The target was the phosphocarrier protein HPr from Chlamydiales.

Target sequence: MKKFSFAVTVTSPQGLHTRPATFIVKLLKGFSSTVTFTFNGETVNAKSVMNILLLAADQNSKIEVTVEGSDADLLKESLIKVFEQGFMERCNGG

Starting nanobody, numbered sequentially along the chain: QVQLQESGGGLVQAGGSLRLSCAASGNPVSKYVHGWYRQAPGKEREFVAAILWFDYALYADSVKGRFTISRDNAKNTVYLQMNSLKPEDTAVYYCASSKGGYWGQGTQVTVSS

All structures and binding changes here were computed predictions, not measurements.

## Mutant 1: G35L, W53Y

In the binder, CDR1's G35 grazed target L74, while CDR2's W53 lay against target K26 and G30 and hydrogen-bonded to the K26 backbone. The mutant was predicted to bind worse than its parent, the starting design. No reliable pose emerged, and neither replacement could be singled out.

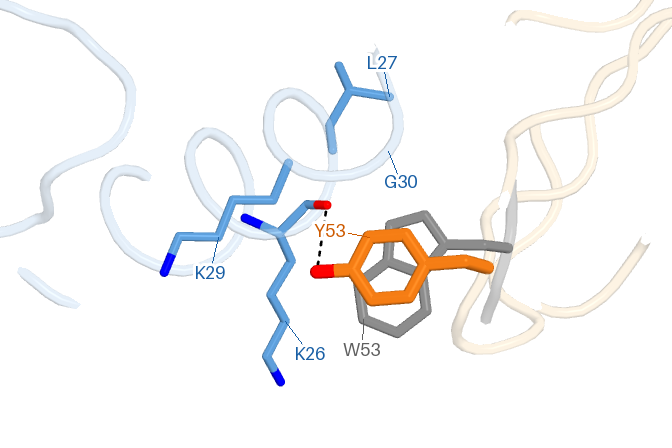
W53Y near target K26, L27, K29 and G30, with the old side chain gray, the new one orange and target residues blue. Each close-up shows one of several predicted models, with close polar atoms joined by dashes; only those that persist from model to model count as bonds in the text.

## Mutant 2: L52G

CDR2's L52 rested on target L27. Replacing it yielded a looser predicted binder, with no dependable pose. Glycine probably cost a hydrophobic contact and made the loop more flexible.

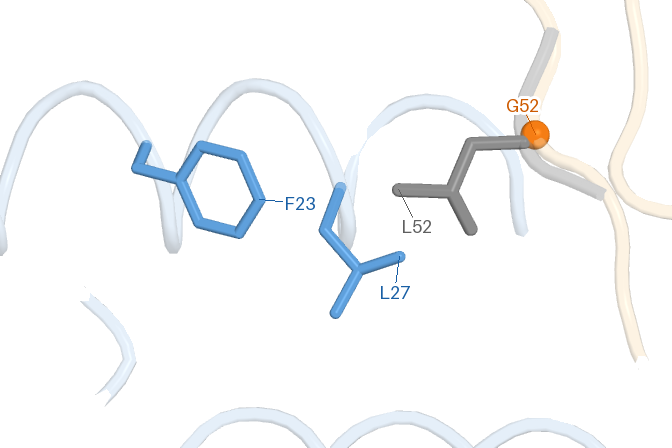
L52G near target F23 and L27.

## Mutant 3: V33P, D55G

CDR1's V33 touched target G30, F31 and L74; CDR2's D55 had no lasting contact. The pair raised predicted binding sharply and became the parent. P33 kept G30 and F31 but left L74, and G55 stayed clear of HPr. Proline may have stiffened CDR1, or glycine eased a turn in CDR2.

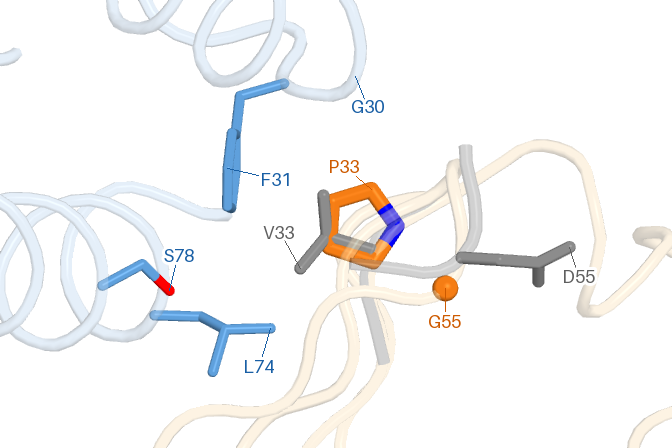
V33P and D55G, with target G30, F31, L74 and S78.

## Mutant 4: W53H

The parent's W53 leaned on target K26 and hydrogen-bonded to its backbone. The replacement enhanced predicted affinity and was carried forward. H53 retained that bond and now lay against target L27 and G30, suggesting that the smaller ring fitted the helix better.

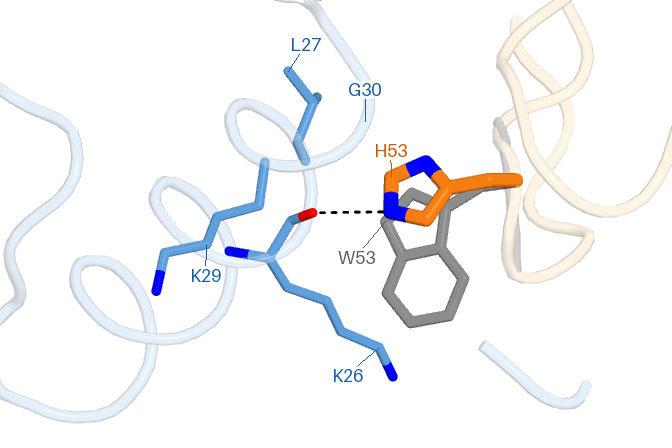
W53H near target K26, L27, K29 and G30.

## Mutant 5: P33V, L52F

P33 sat on target G30 and F31, and L52 on target L27. The computed verdict for binding was severe impairment. V33 regained target L74 and F52 added target F23, S78 and V82, but binder Y37 lost its hydrogen bond to the L74 backbone. The added bulk may have shifted the binder.

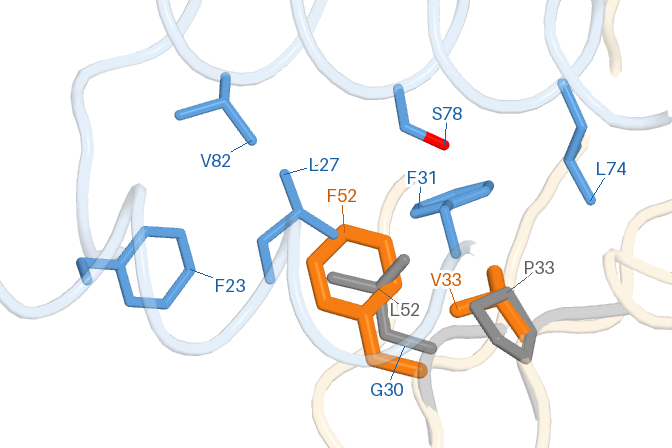
L52F and P33V, with target F23, L27, G30, F31, L74, S78 and V82.

## Mutant 6: L52P, L58F

In CDR2, L52 met target L27, and L58 met target S78, K81 and V82. This mutant was a much worse predicted binder than the parent. Both positions kept their partners, and binder F54 and Y59 even gained contacts, leaving the loss unexplained. Proline might have strained the loop.

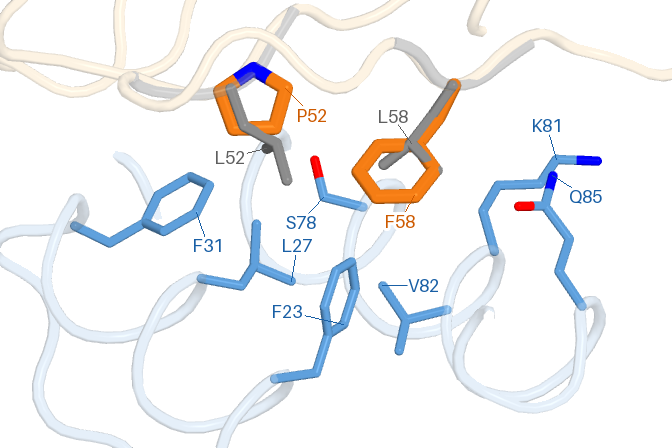
L58F and L52P, with target F23, L27, F31, S78, K81, V82 and Q85.

## Mutant 7: A50L

CDR2's A50 only brushed target L74 and S78. Leucine here yielded a looser binder in the prediction. It pressed on L74, while binder Y37 lost its bond to that residue's backbone, so the space probably suited a small side chain.

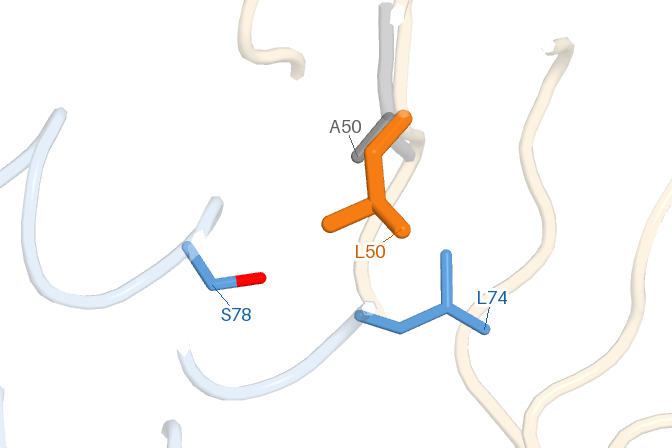
A50L near target L74 and S78.

## Mutant 8: Y32A, L52W

CDR1's Y32 skimmed target G30, and L52 contacted target L27. Together the replacements greatly lowered predicted binding, and no credible pose was found. Tryptophan may have been too large, though losing the tyrosine could also have mattered.

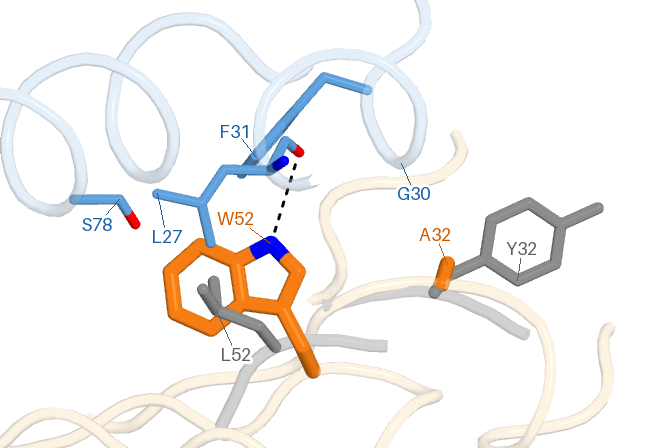
L52W and Y32A, with target L27, G30, F31 and S78.

## Mutant 9: P28I, K99Y

Neither CDR1's P28 nor CDR3's K99 consistently touched HPr. The pair enhanced computed affinity and became the parent. The new residues also stayed off the target, but binder S98 switched its hydrogen bond from the target's G30 backbone to D71. The gain was presumably indirect, perhaps through loop shape.

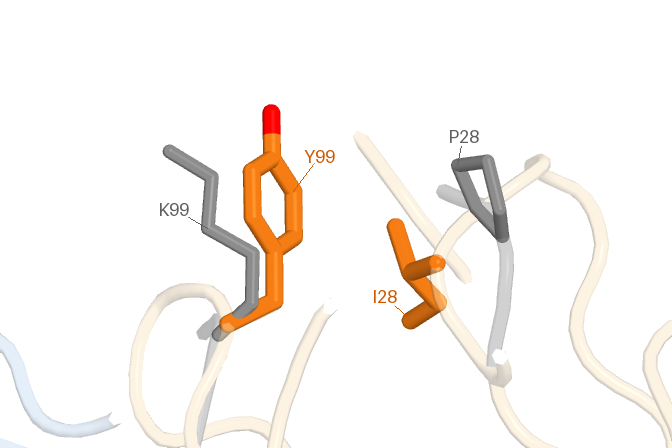
P28I and K99Y, with no target residue close enough to draw.

## Mutant 10: F54I, Y59L

In CDR2, F54 lay against target F23 and K26, and Y59 grazed target K81. The predicted result was a large impairment of binding. Those contacts persisted and binder H53 gained a hydrogen bond, but binder Y37 lost its bond to the target's D73 backbone, while L52 and L58 slipped off target F31 and V82, respectively. Either replacement might have unsettled the interface.

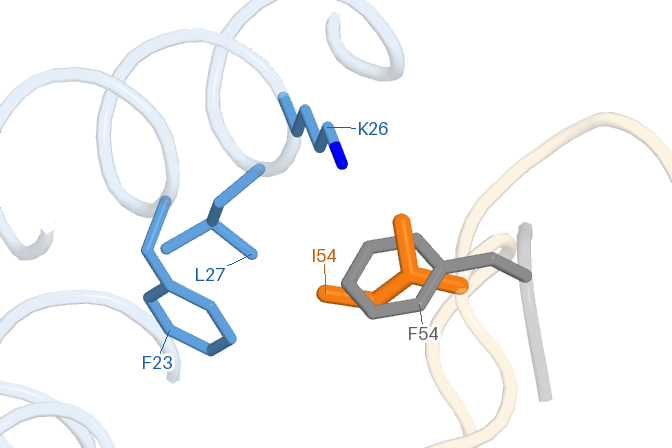
F54I near target F23, K26 and L27.

## Mutant 11: F54Q

F54, the partner of target F23 and K26, was next replaced alone. The mutant was predicted to bind far worse than the parent. Q54 kept K26 but lost F23, suggesting that a polar amide could not substitute for contact between aromatic rings.

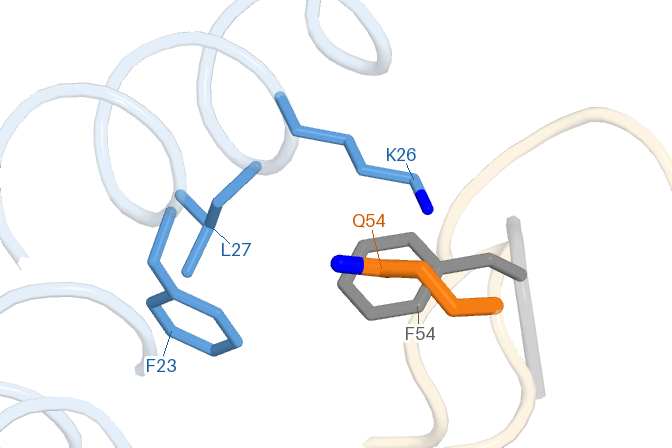
F54Q near target F23, K26 and L27.

## Mutant 12: G100L

CDR3's G100 made only glancing contact with target S70. The replacement yielded a predicted binder about equal to the parent and was not kept. Leucine came no closer to a firm contact, probably because this position lay at the rim.

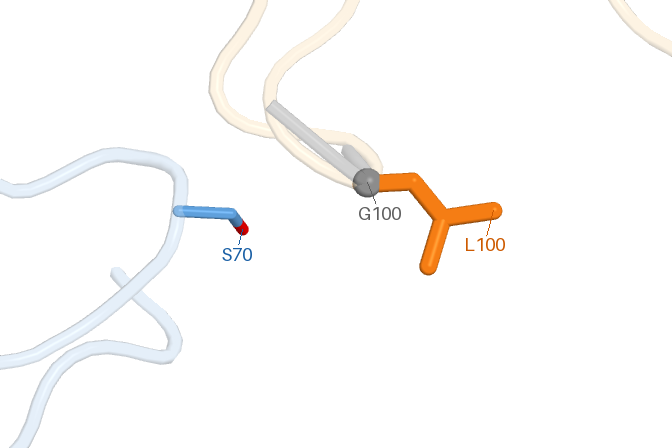
G100L near target S70.

## Mutant 13: F54E, G101N

F54 covered target F23 and K26, while CDR3's G101 brushed target S70. These replacements lowered predicted binding steeply and left no trustworthy pose. A charge beside hydrophobic F23 was a plausible cause, consistent with F54Q, although G101N was never tested alone.

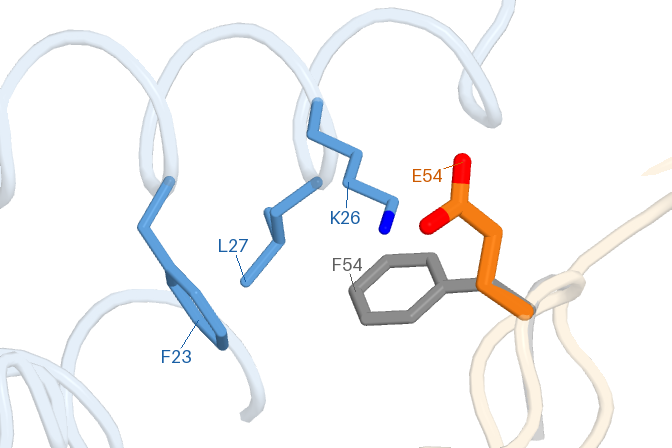
F54E laid onto the parent's pose, near target F23, K26 and L27.

## Mutant 14: P33I

P33 rested against target G30 and F31. The replacement strongly reduced predicted affinity. I33 reached target L74, as valine had, but binder L52 lost target F31, and binder S98 traded its D71 bond for the G30 backbone. Compact, rigid proline apparently positioned its neighbors better than a branched side chain did.

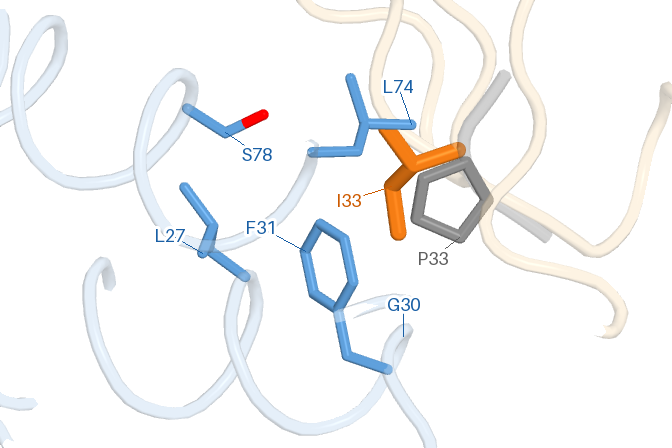
P33I near target L27, G30, F31, L74 and S78.

## Mutant 15: G100M

G100, lightly touching target S70, was changed to methionine. The computed verdict for binding was essentially no change, and the parent stayed. Like leucine, methionine merely skimmed S70, so its bulk seemingly found nothing to bury against.

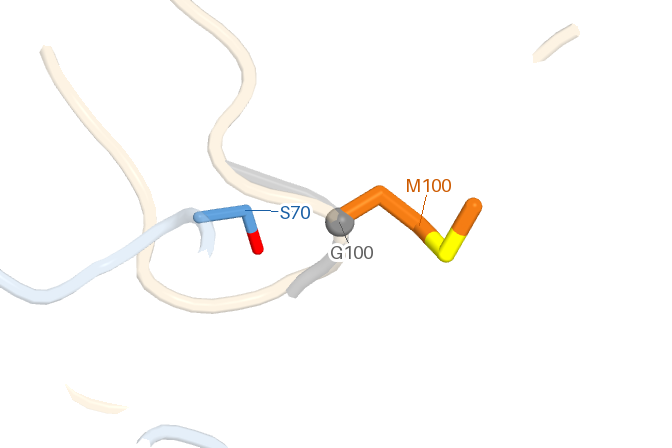
G100M near target S70.

## Mutant 16: Y56G, S98N

CDR2's Y56 touched target F23 and M88; CDR3's S98 touched target F31 and D71, hydrogen-bonding to the latter. The mutant was a far worse predicted binder than the parent and had no reliable pose. Removing the ring, lengthening the polar side chain, or both could have been responsible.

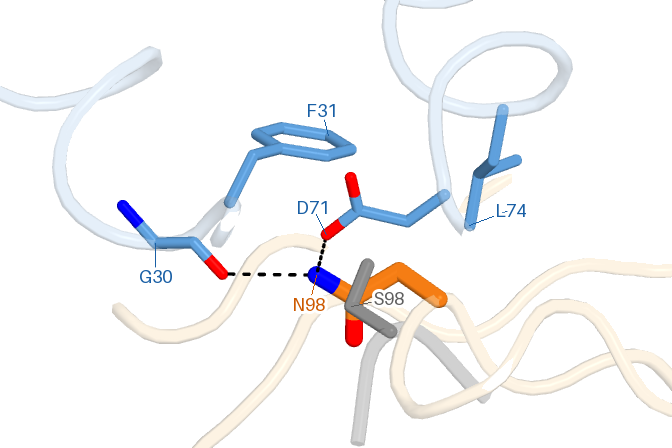
S98N near target G30, F31, D71 and L74.

## Mutant 17: P33V, H53Q

P33 contacted target G30 and F31, while H53 lay on target L27 and G30 and bonded to the K26 backbone. The pair yielded a much looser predicted binder. Q53 kept the bond but lost the packing, and V33 exchanged G30 for target L74. Binder L52 and S98 lost the same contacts as with P33I, hinting that proline's removal contributed.

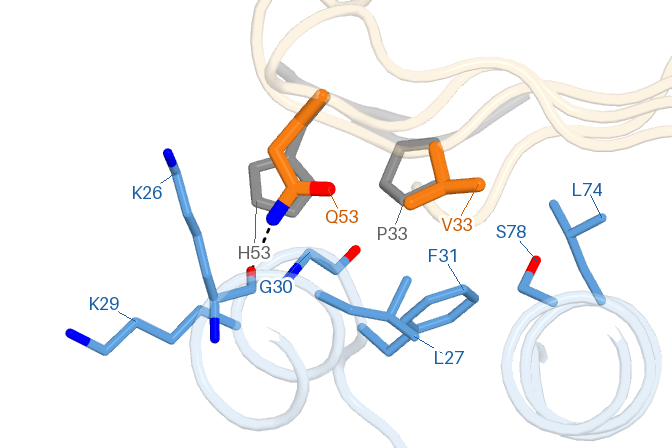
P33V and H53Q, with target K26, L27, K29, G30, F31, L74 and S78.

## Mutant 18: L58R

L58 nestled against target S78, K81 and V82. Arginine lowered predicted binding drastically, and no convincing pose remained. It probably spoiled a nonpolar contact while bringing positive charge close to K81.

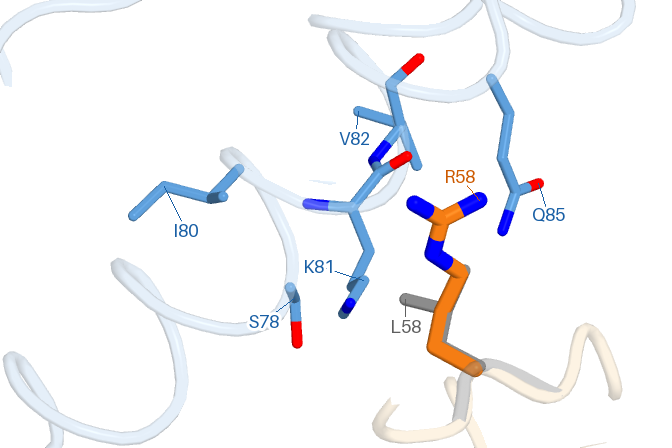
L58R laid onto the parent's pose, near target S78, I80, K81, V82 and Q85.

## Final design and target preferences

The best design was mutant 9, carrying P28I, V33P, W53H, D55G and K99Y. It had a confidently modelled interface and was predicted to bind far better than the start.

Final sequence: QVQLQESGGGLVQAGGSLRLSCAASGNIVSKYPHGWYRQAPGKEREFVAAILHFGYALYADSVKGRFTISRDNAKNTVYLQMNSLKPEDTAVYYCASSYGGYWGQGTQVTVSS

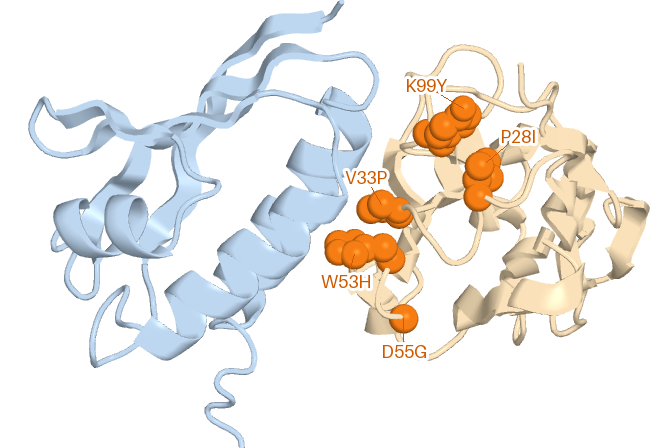
The final complex, with the target pale blue, the binder pale orange and side chains that differ from the start as orange spheres.

The predictions favored proline at binder position 33 against target G30 and F31, and histidine at 53 for both packing and a bond to the target's K26 backbone. They favored leucine at 52 against target L27 and F31, phenylalanine at 54 against target F23, and leucine at 58 against target S78, K81 and V82. Binder Y56 on target F23 and M88, and S98 bonded to target D71, also appeared worth keeping, though they were only changed together.

The binder's framework, never varied, completed the modelled interface: Y37 bonded to the target's D73 and L74 backbones, F47 lay on target L74 and E77, and D61 formed a salt bridge with target K81 despite nearby E84.

The predictions disfavored branched side chains at 33, bulk at 50, glycine at 52, polar residues at 54 and positive charge at 58, while larger hydrophobic residues at 100 offered nothing. Close fit seemed to matter more than extra contacts: replacements that reached further onto target L74 repeatedly came with lost hydrogen bonds elsewhere.